User: The target is a fungal N-terminal domain-containing protein from leotiomyceta, possibly just one domain of it.

Target sequence: MQQTPNVDDANEAQAIADAFRDFVRVHQVLLNILIGKAGLFQTVPFIGAPIAAVLRQVENIVDTIAFGLIDRVQSQATELTNQAQSLSMTLKTTIDSYDGMNMRKRAISFKS

Starting nanobody, numbered sequentially along the chain: EVQLVESGGGLVQAGGSLRLSCVASGIDISQSTMAWYRQPPGNERDWVATIIPDKTIGADSVKGRFTVSRDNAKNTLYLQMNSLEPEDTATYYCWDWKKSIWGQGTLVTVSS

Folding the sequences together gives this model.
Amino acid sequence: MQQTPNVDDANEAQAIADAFRDFVRVHQVLLNILIGKAGLFQTVPFIGAPIAAVLRQVENIVDTIAFGLIDRVQSQATELTNQAQSLSMTLKTTIDSYDGMNMRKRAISFKS
Amino acid sequence: EVQLVESGGGLVQAGGSLRLSCVASGIDISQSTMAWYRQPPGNERDWVATIIPDKTIGADSVKGRFTVSRDNAKNTLYLQMNSLEPEDTATYYCWDWKKSIWGQGTLVTVSS
């Protein structure tokens, strides 16, 4: 991977774009589950911060992969960018759900 | 509290040049991944170029003609557009990846 040149073959480029689209879809399903479970986790103190921290690490890894692909697979760069942007928006929503949970959980923890 | 403001658009003849600016407030662009997009009249937004701390990545349609740069002291992102063609006519937007925000856009019209 690290020494792979630009991908010029149209079939290979399409396969990479299809695989990245599947990668994005699978991760968005997981992230949407995490968003939905944020309400369930508000009864568990301190869980939001570790989850948000892991999600920020995932965000960094995903961005590194995405921009590496966009750079090397130029015939698909626009599609790859669009998919990366879509995943980035879902990640931000998920991270925000767990950052906001920390504020809501503070109130619950002190009163109970 | 995060705001992106584009400027520098206008009417230019084919073959001409323009430099667009995107002034950011509420974020430090030196550590951000930022992009330029454009929306031709009656069409969807298209990716133009992305800048990350260490490099830039541009779409094939503008490669060699458009250059993305930033001035960290002014917290400003630039798009230098050379050899403009009528097909470059669009509203140009800057975008911050992590905050998922757009500027208001600046219109570029390229006449033949």

Reply: Every structure and binding outcome here is a computational prediction, not a measurement.

User: Is K98S, in the nanobody's CDR3, favourable or unfavourable for binding?

Reply: Unfavourable, by prediction. K98 lies at the fringe of the target's E59, N60 and K92, and with serine the complex has no reliable pose. A long, positive side chain may matter near that acidic E59.

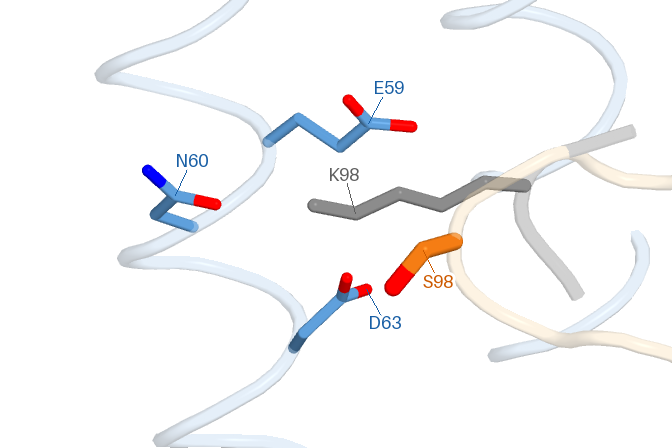
K98S near the target's E59, N60 and D63, with the old side chain gray, the new one orange and target residues blue. Throughout, dashed lines are the polar contacts of just the one model drawn; a bond that most other predictions lack is treated as absent in the text.

User: How does W95N/K98W, both in CDR3, affect the bound state?

Reply: It is predicted to be destabilised. W95 rests against the target's Q85 and M89, and the variant cannot be placed with confidence. It loses both that nonpolar contact and the charge at 98, so neither edit can be singled out.

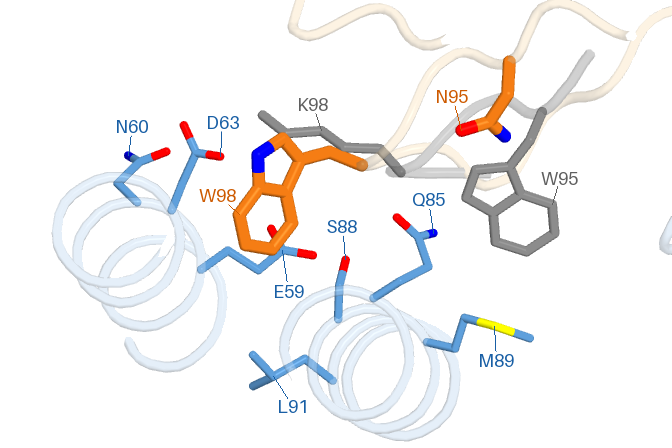
W95N/K98W with the target's E59, N60, D63, Q85, S88, M89 and L91.

User: Would I57D, in CDR2, bind better or worse than the incumbent, the best design so far?

Reply: Worse, in the modelling. I57 sits against the target's F67, I70 and D71, while the aspartate variant finds no dependable pose. A negative charge probably suits neither the two hydrophobic residues nor the acidic one.

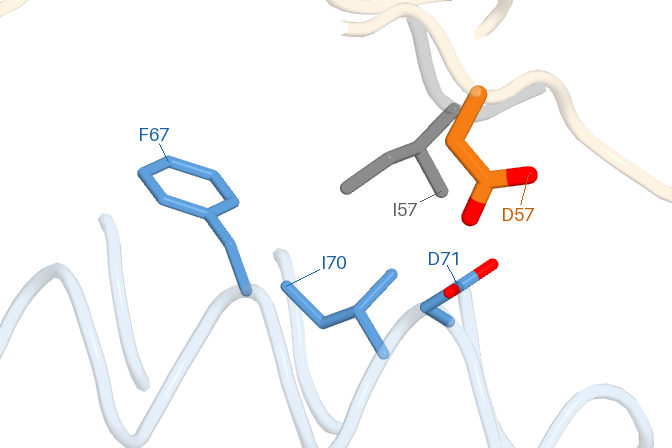
I57D laid onto the earlier design's pose, with the target's F67, I70 and D71.

User: Is S100D, in CDR3, favourable?

Reply: It is computed to be unfavourable. S100 touches the target's K92, so aspartate might seem a natural partner, yet the pose becomes uncertain. The contacts do not explain why.

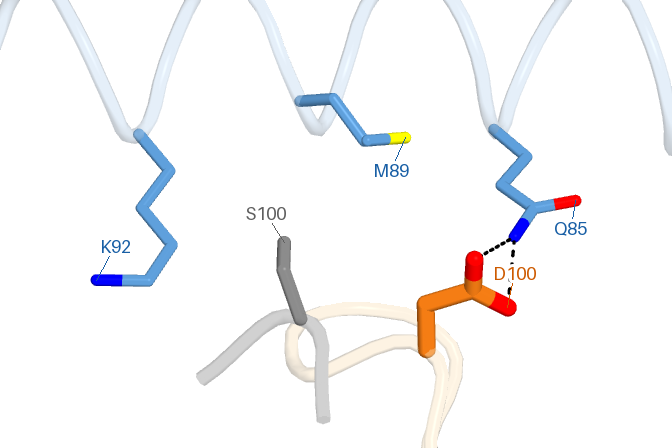
S100D with the target's Q85, M89 and K92.

User: What does I57Y do to the bound state?

Reply: The prediction leaves it about as stable. Tyrosine keeps the target's I70 and D71 but loses F67. Meanwhile the target's D63 gains a hydrogen bond from the nanobody's W97 and a salt bridge from its K98, so gains and losses may cancel.

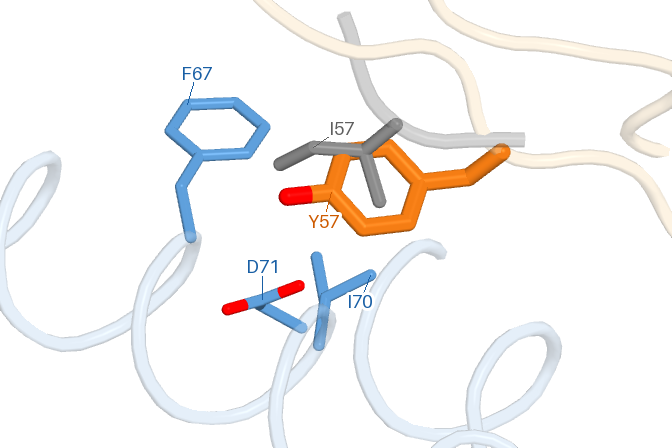
I57Y with the target's F67, I70 and D71.

User: Would T33R/T50V, in CDR1 and CDR2, bind better or worse?

Reply: Worse than the incumbent is the expectation. Both threonines lean on the target's F67, and the variant has no trustworthy pose. Arginine could crowd that ring, but the edits' effects cannot be separated.

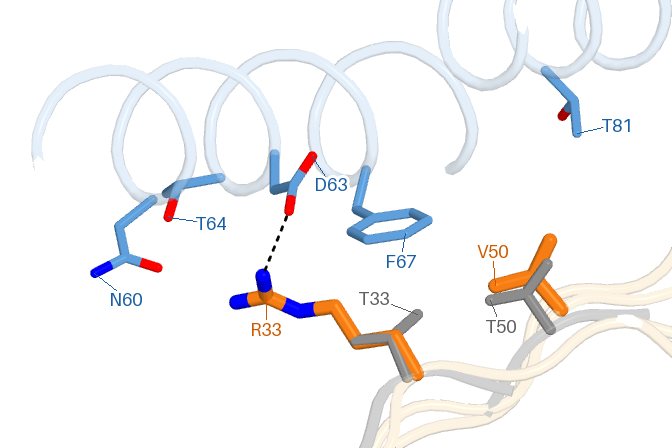
T33R/T50V with the target's N60, D63, T64, F67 and T81.

User: Does W95R help or hinder binding?

Reply: It is predicted to hinder it. Replacing the ring that meets the target's Q85 and M89 leaves the binding mode unresolved. A charge may be poorly accommodated beside that methionine.

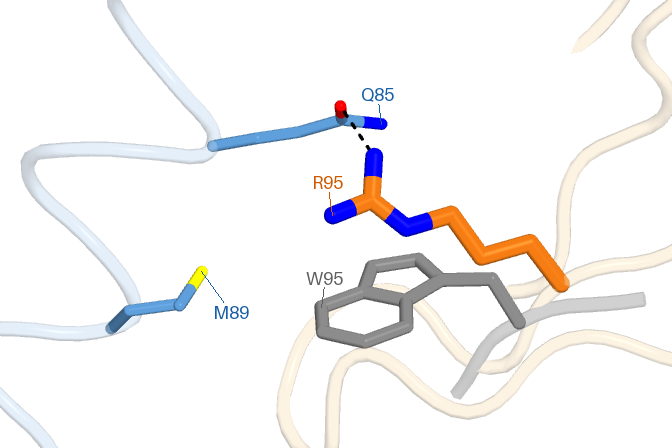
W95R with the target's Q85 and M89.

User: How would you characterise the impact of S100L?

Reply: The modelled bound state is destabilised. Serine contacts the target's K92, whereas leucine yields no convincing pose. Since aspartate also does worse, this spot may prefer a small side chain.

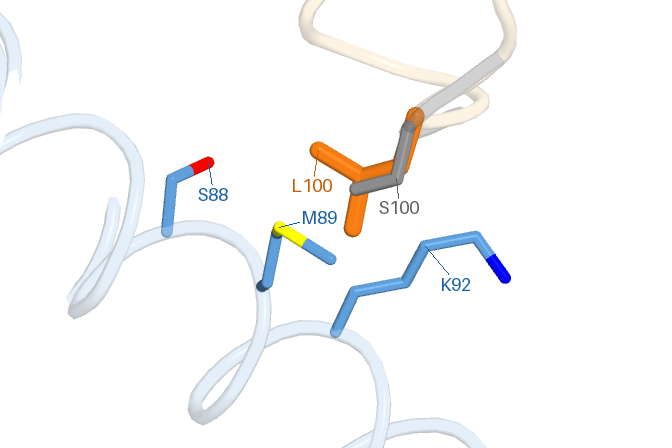
S100L laid onto the earlier design's pose, with the target's S88, M89 and K92.

User: How would I57T/S100R compare with the incumbent?

Reply: It is expected to bind worse, with no settled pose. Threonine offers less hydrophobic surface to the target's F67 and I70, and arginine brings a positive charge toward its K92. Either could be responsible.

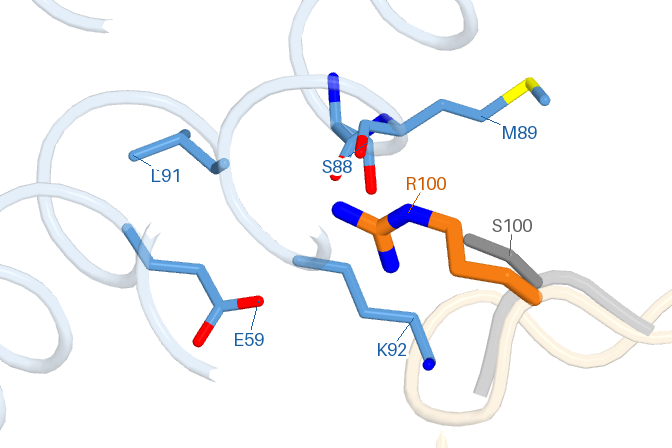
S100R, with the variant laid onto the earlier design's pose, near the target's E59, S88, M89, L91 and K92.

User: Is T33L on its own favourable or unfavourable?

Reply: Unfavourable, as computed. T33 nestles against the target's F67, and with leucine the placement becomes doubtful. Although leucine generally suits an aromatic neighbour, there may be too little room here.

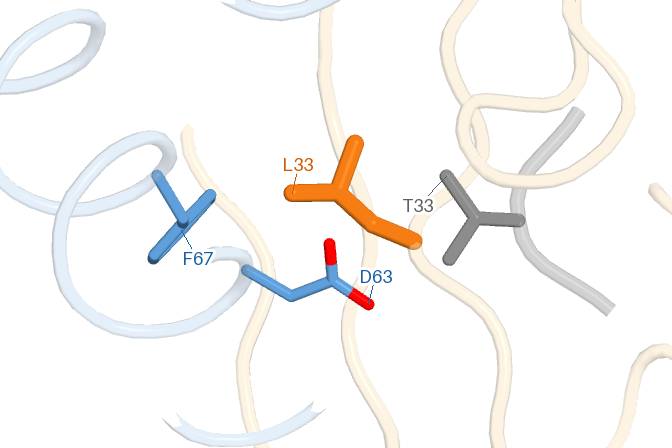
T33L with the target's D63 and F67.

User: What is the effect of I57F on the bound state?

Reply: It is predicted to be stabilised, and this candidate becomes the incumbent. Phenylalanine keeps the target's F67, I70 and D71, and the nanobody's W97 gains a hydrogen bond to the target's D63. The ring plausibly covers the patch more fully than isoleucine, without the hydroxyl that tyrosine must accommodate.

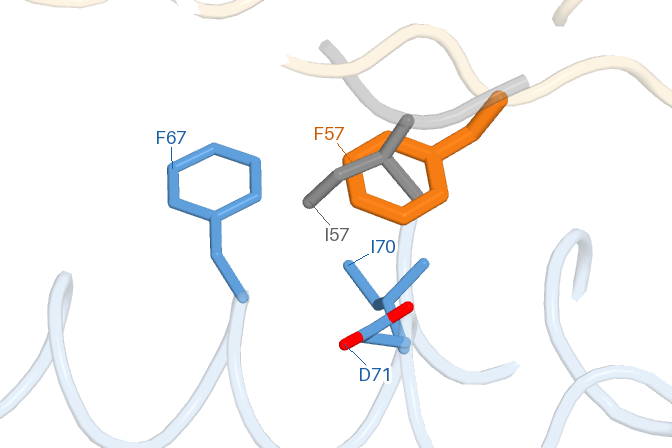
I57F with the target's F67, I70 and D71.

User: Would I52W/W95L, in CDR2 and CDR3, bind better or worse?

Reply: Far better, by prediction, so both edits join I57F in the incumbent. I52 meets only the target's F67, while tryptophan also reaches T64. L95 gives up the target's M89 and just grazes Q85, and the nanobody's W97 regains a backbone hydrogen bond to the target's S88. The broader ring at 52 is an appealing explanation, but neither edit is tested alone.

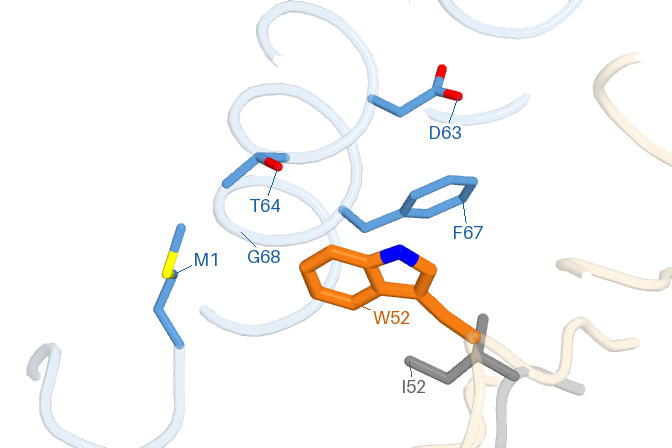
I52W with the target's M1, D63, T64, F67 and G68.

User: Is K98R favourable or unfavourable?

Reply: Favourable in the modelling, and it is carried forward. In the incumbent, K98 touches the target's E59, hydrogen-bonds to N60 and forms a salt bridge with D63. Arginine keeps these and adds a salt bridge to E59, probably because its broad charged tip can span both acids.

Elsewhere, the nanobody's D60 and K63 gain contacts with the target's Q74. Its W97 loses the bond to the target's D63, and its S100 eases away from the target's K92.

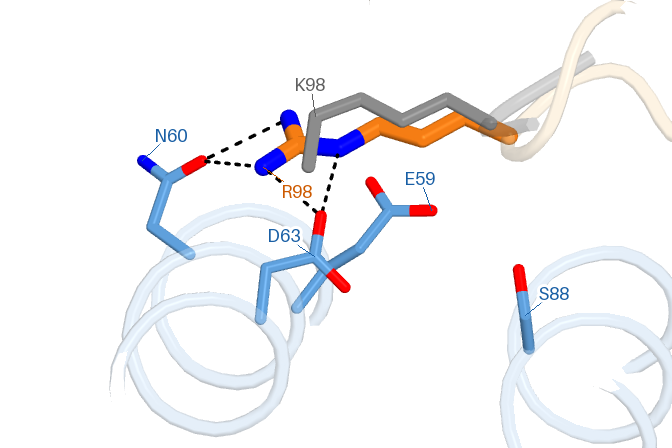
K98R with the target's E59, N60, D63 and S88.

User: How does F57V affect the bound state?

Reply: It is predicted to be greatly destabilised. Where phenylalanine covers the target's F67, I70 and D71, valine only brushes I70 and A77. The nanobody's T50, W52 and G58 lose their holds on the target's F67, T64 and Q74, respectively. Gains by W52, W97 and S100 do not compensate, which suggests that bulk at 57 helps seat all of CDR2.

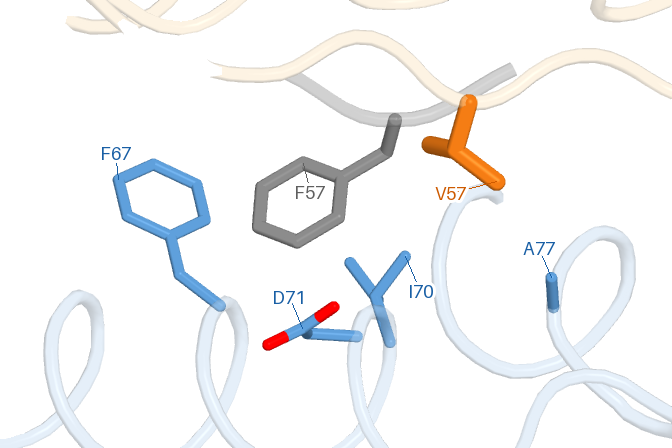
F57V with the target's F67, I70, D71 and A77.

User: Would K99N, in CDR3, bind better or worse than the incumbent?

Reply: Neither; predicted binding is about the same, and the incumbent stays. Lysine and asparagine both merely skim the target's K92, so the charge here seems to matter little.

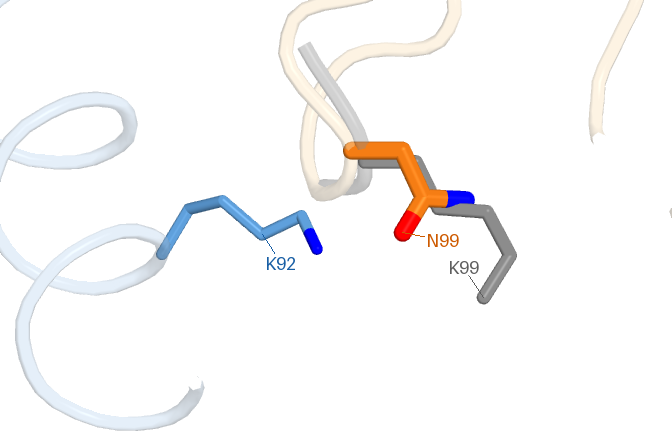
K99N with the target's K92.

User: Is Q31T/G58Y, in CDR1 and CDR2, favourable?

Reply: It looks neutral in the prediction and is not kept. Position 31 has no lasting target contact either way. Position 58 bonds to the target's Q74 through its backbone, which tyrosine does as glycine does.

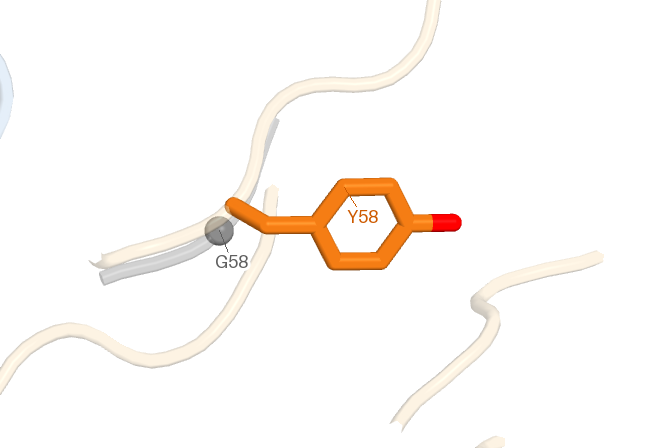
G58Y, with no target residue close enough to be drawn.

User: What does S32A/K99N do to the bound state?

Reply: Its computed stability is essentially unaltered, so the incumbent stands. Neither serine nor alanine at 32, in CDR1, steadily engages the target, and N99 again only skims the target's K92.

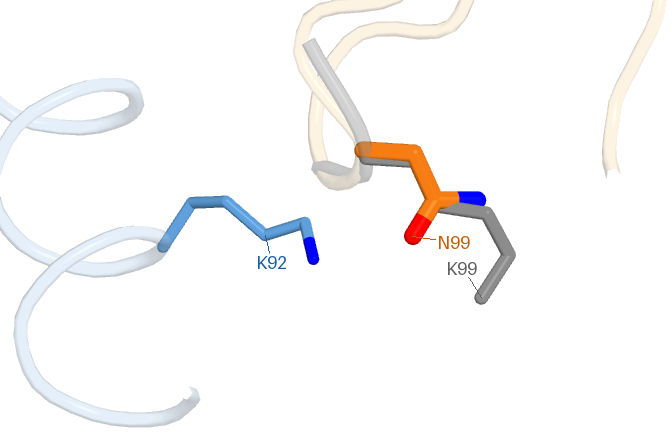
K99N beside the target's K92.

User: Would M34L/G58Y bind better or worse?

Reply: About the same is the expectation, and it is not adopted. Position 34, in CDR1, makes no persistent target contact before or after, and Y58 preserves the backbone bond to the target's Q74.

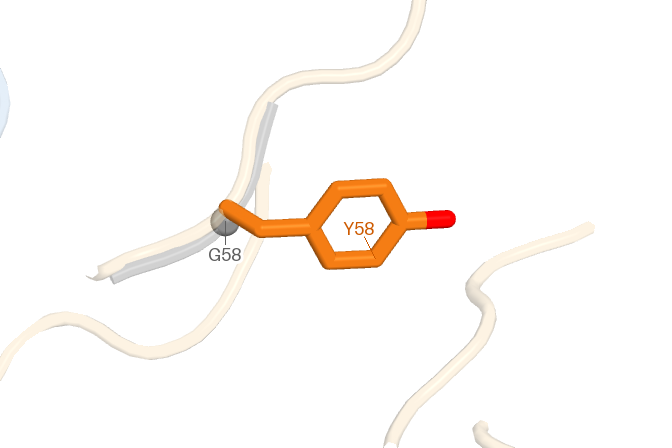
G58Y, with no target residue near enough to show.

User: Is R98I/S100R favourable or unfavourable?

Reply: Strongly unfavourable, by prediction, with no reliable pose. Isoleucine cannot reproduce R98's salt bridges to the target's E59 and D63 or its hydrogen bond to N60. Arginine also replaces a small serine lying lightly against the target's M89 and K92. Both edits may contribute.

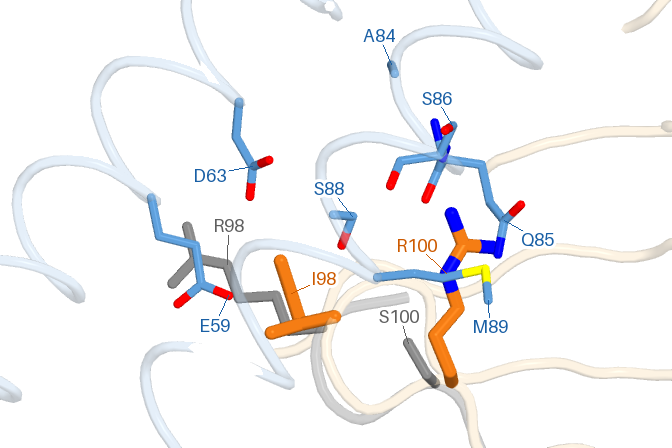
R98I/S100R laid onto the earlier design's pose, with the target's E59, D63, A84, Q85, S86, S88 and M89.

User: Which design comes out best overall?

Reply: The one carrying I52W/I57F/W95L/K98R. It is predicted to bind far better than the start, with a confidently modelled interface.

Final sequence: EVQLVESGGGLVQAGGSLRLSCVASGIDISQSTMAWYRQPPGNERDWVATIWPDKTFGADSVKGRFTVSRDNAKNTLYLQMNSLEPEDTATYYCLDWRKSIWGQGTLVTVSS

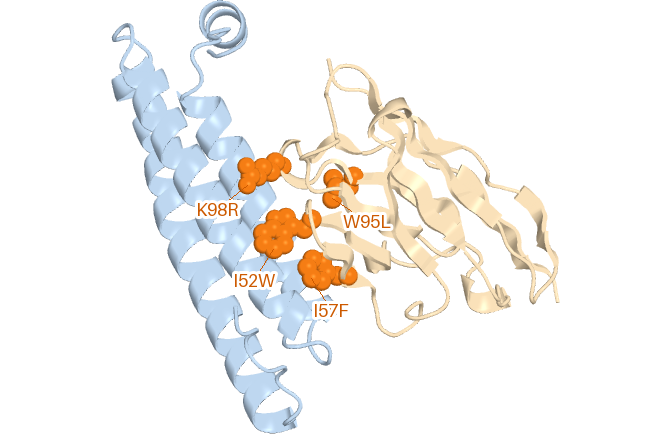
The whole final complex, with the target pale blue, the nanobody pale orange and the side chains that differ from the start as orange spheres.

User: What does this target want from a binder?

Reply: The predictions favour surrounding the target's F67 with the nanobody's T33, T50, W52, F57 and W97. Phenylalanine does best at 57, where it also covers the target's I70 and D71. Tryptophan at 52 is favoured together with leucine at 95. W97 and the framework's W47, neither of them varied, lie along the target's helix from A77 to S88.

Around that core, they favour arginine at 98, facing the target's E59, N60 and D63. The nanobody's K55 pairs with the target's D71, while its G58 backbone, D60 and K63 hold the target's Q74. The substitutions tried at 31, 32, 34, 58 and 99 make little difference.

The predictions argue against small or acidic residues at 57, losing the positive charge at 98, arginine at 95, and larger side chains in place of T33 or S100.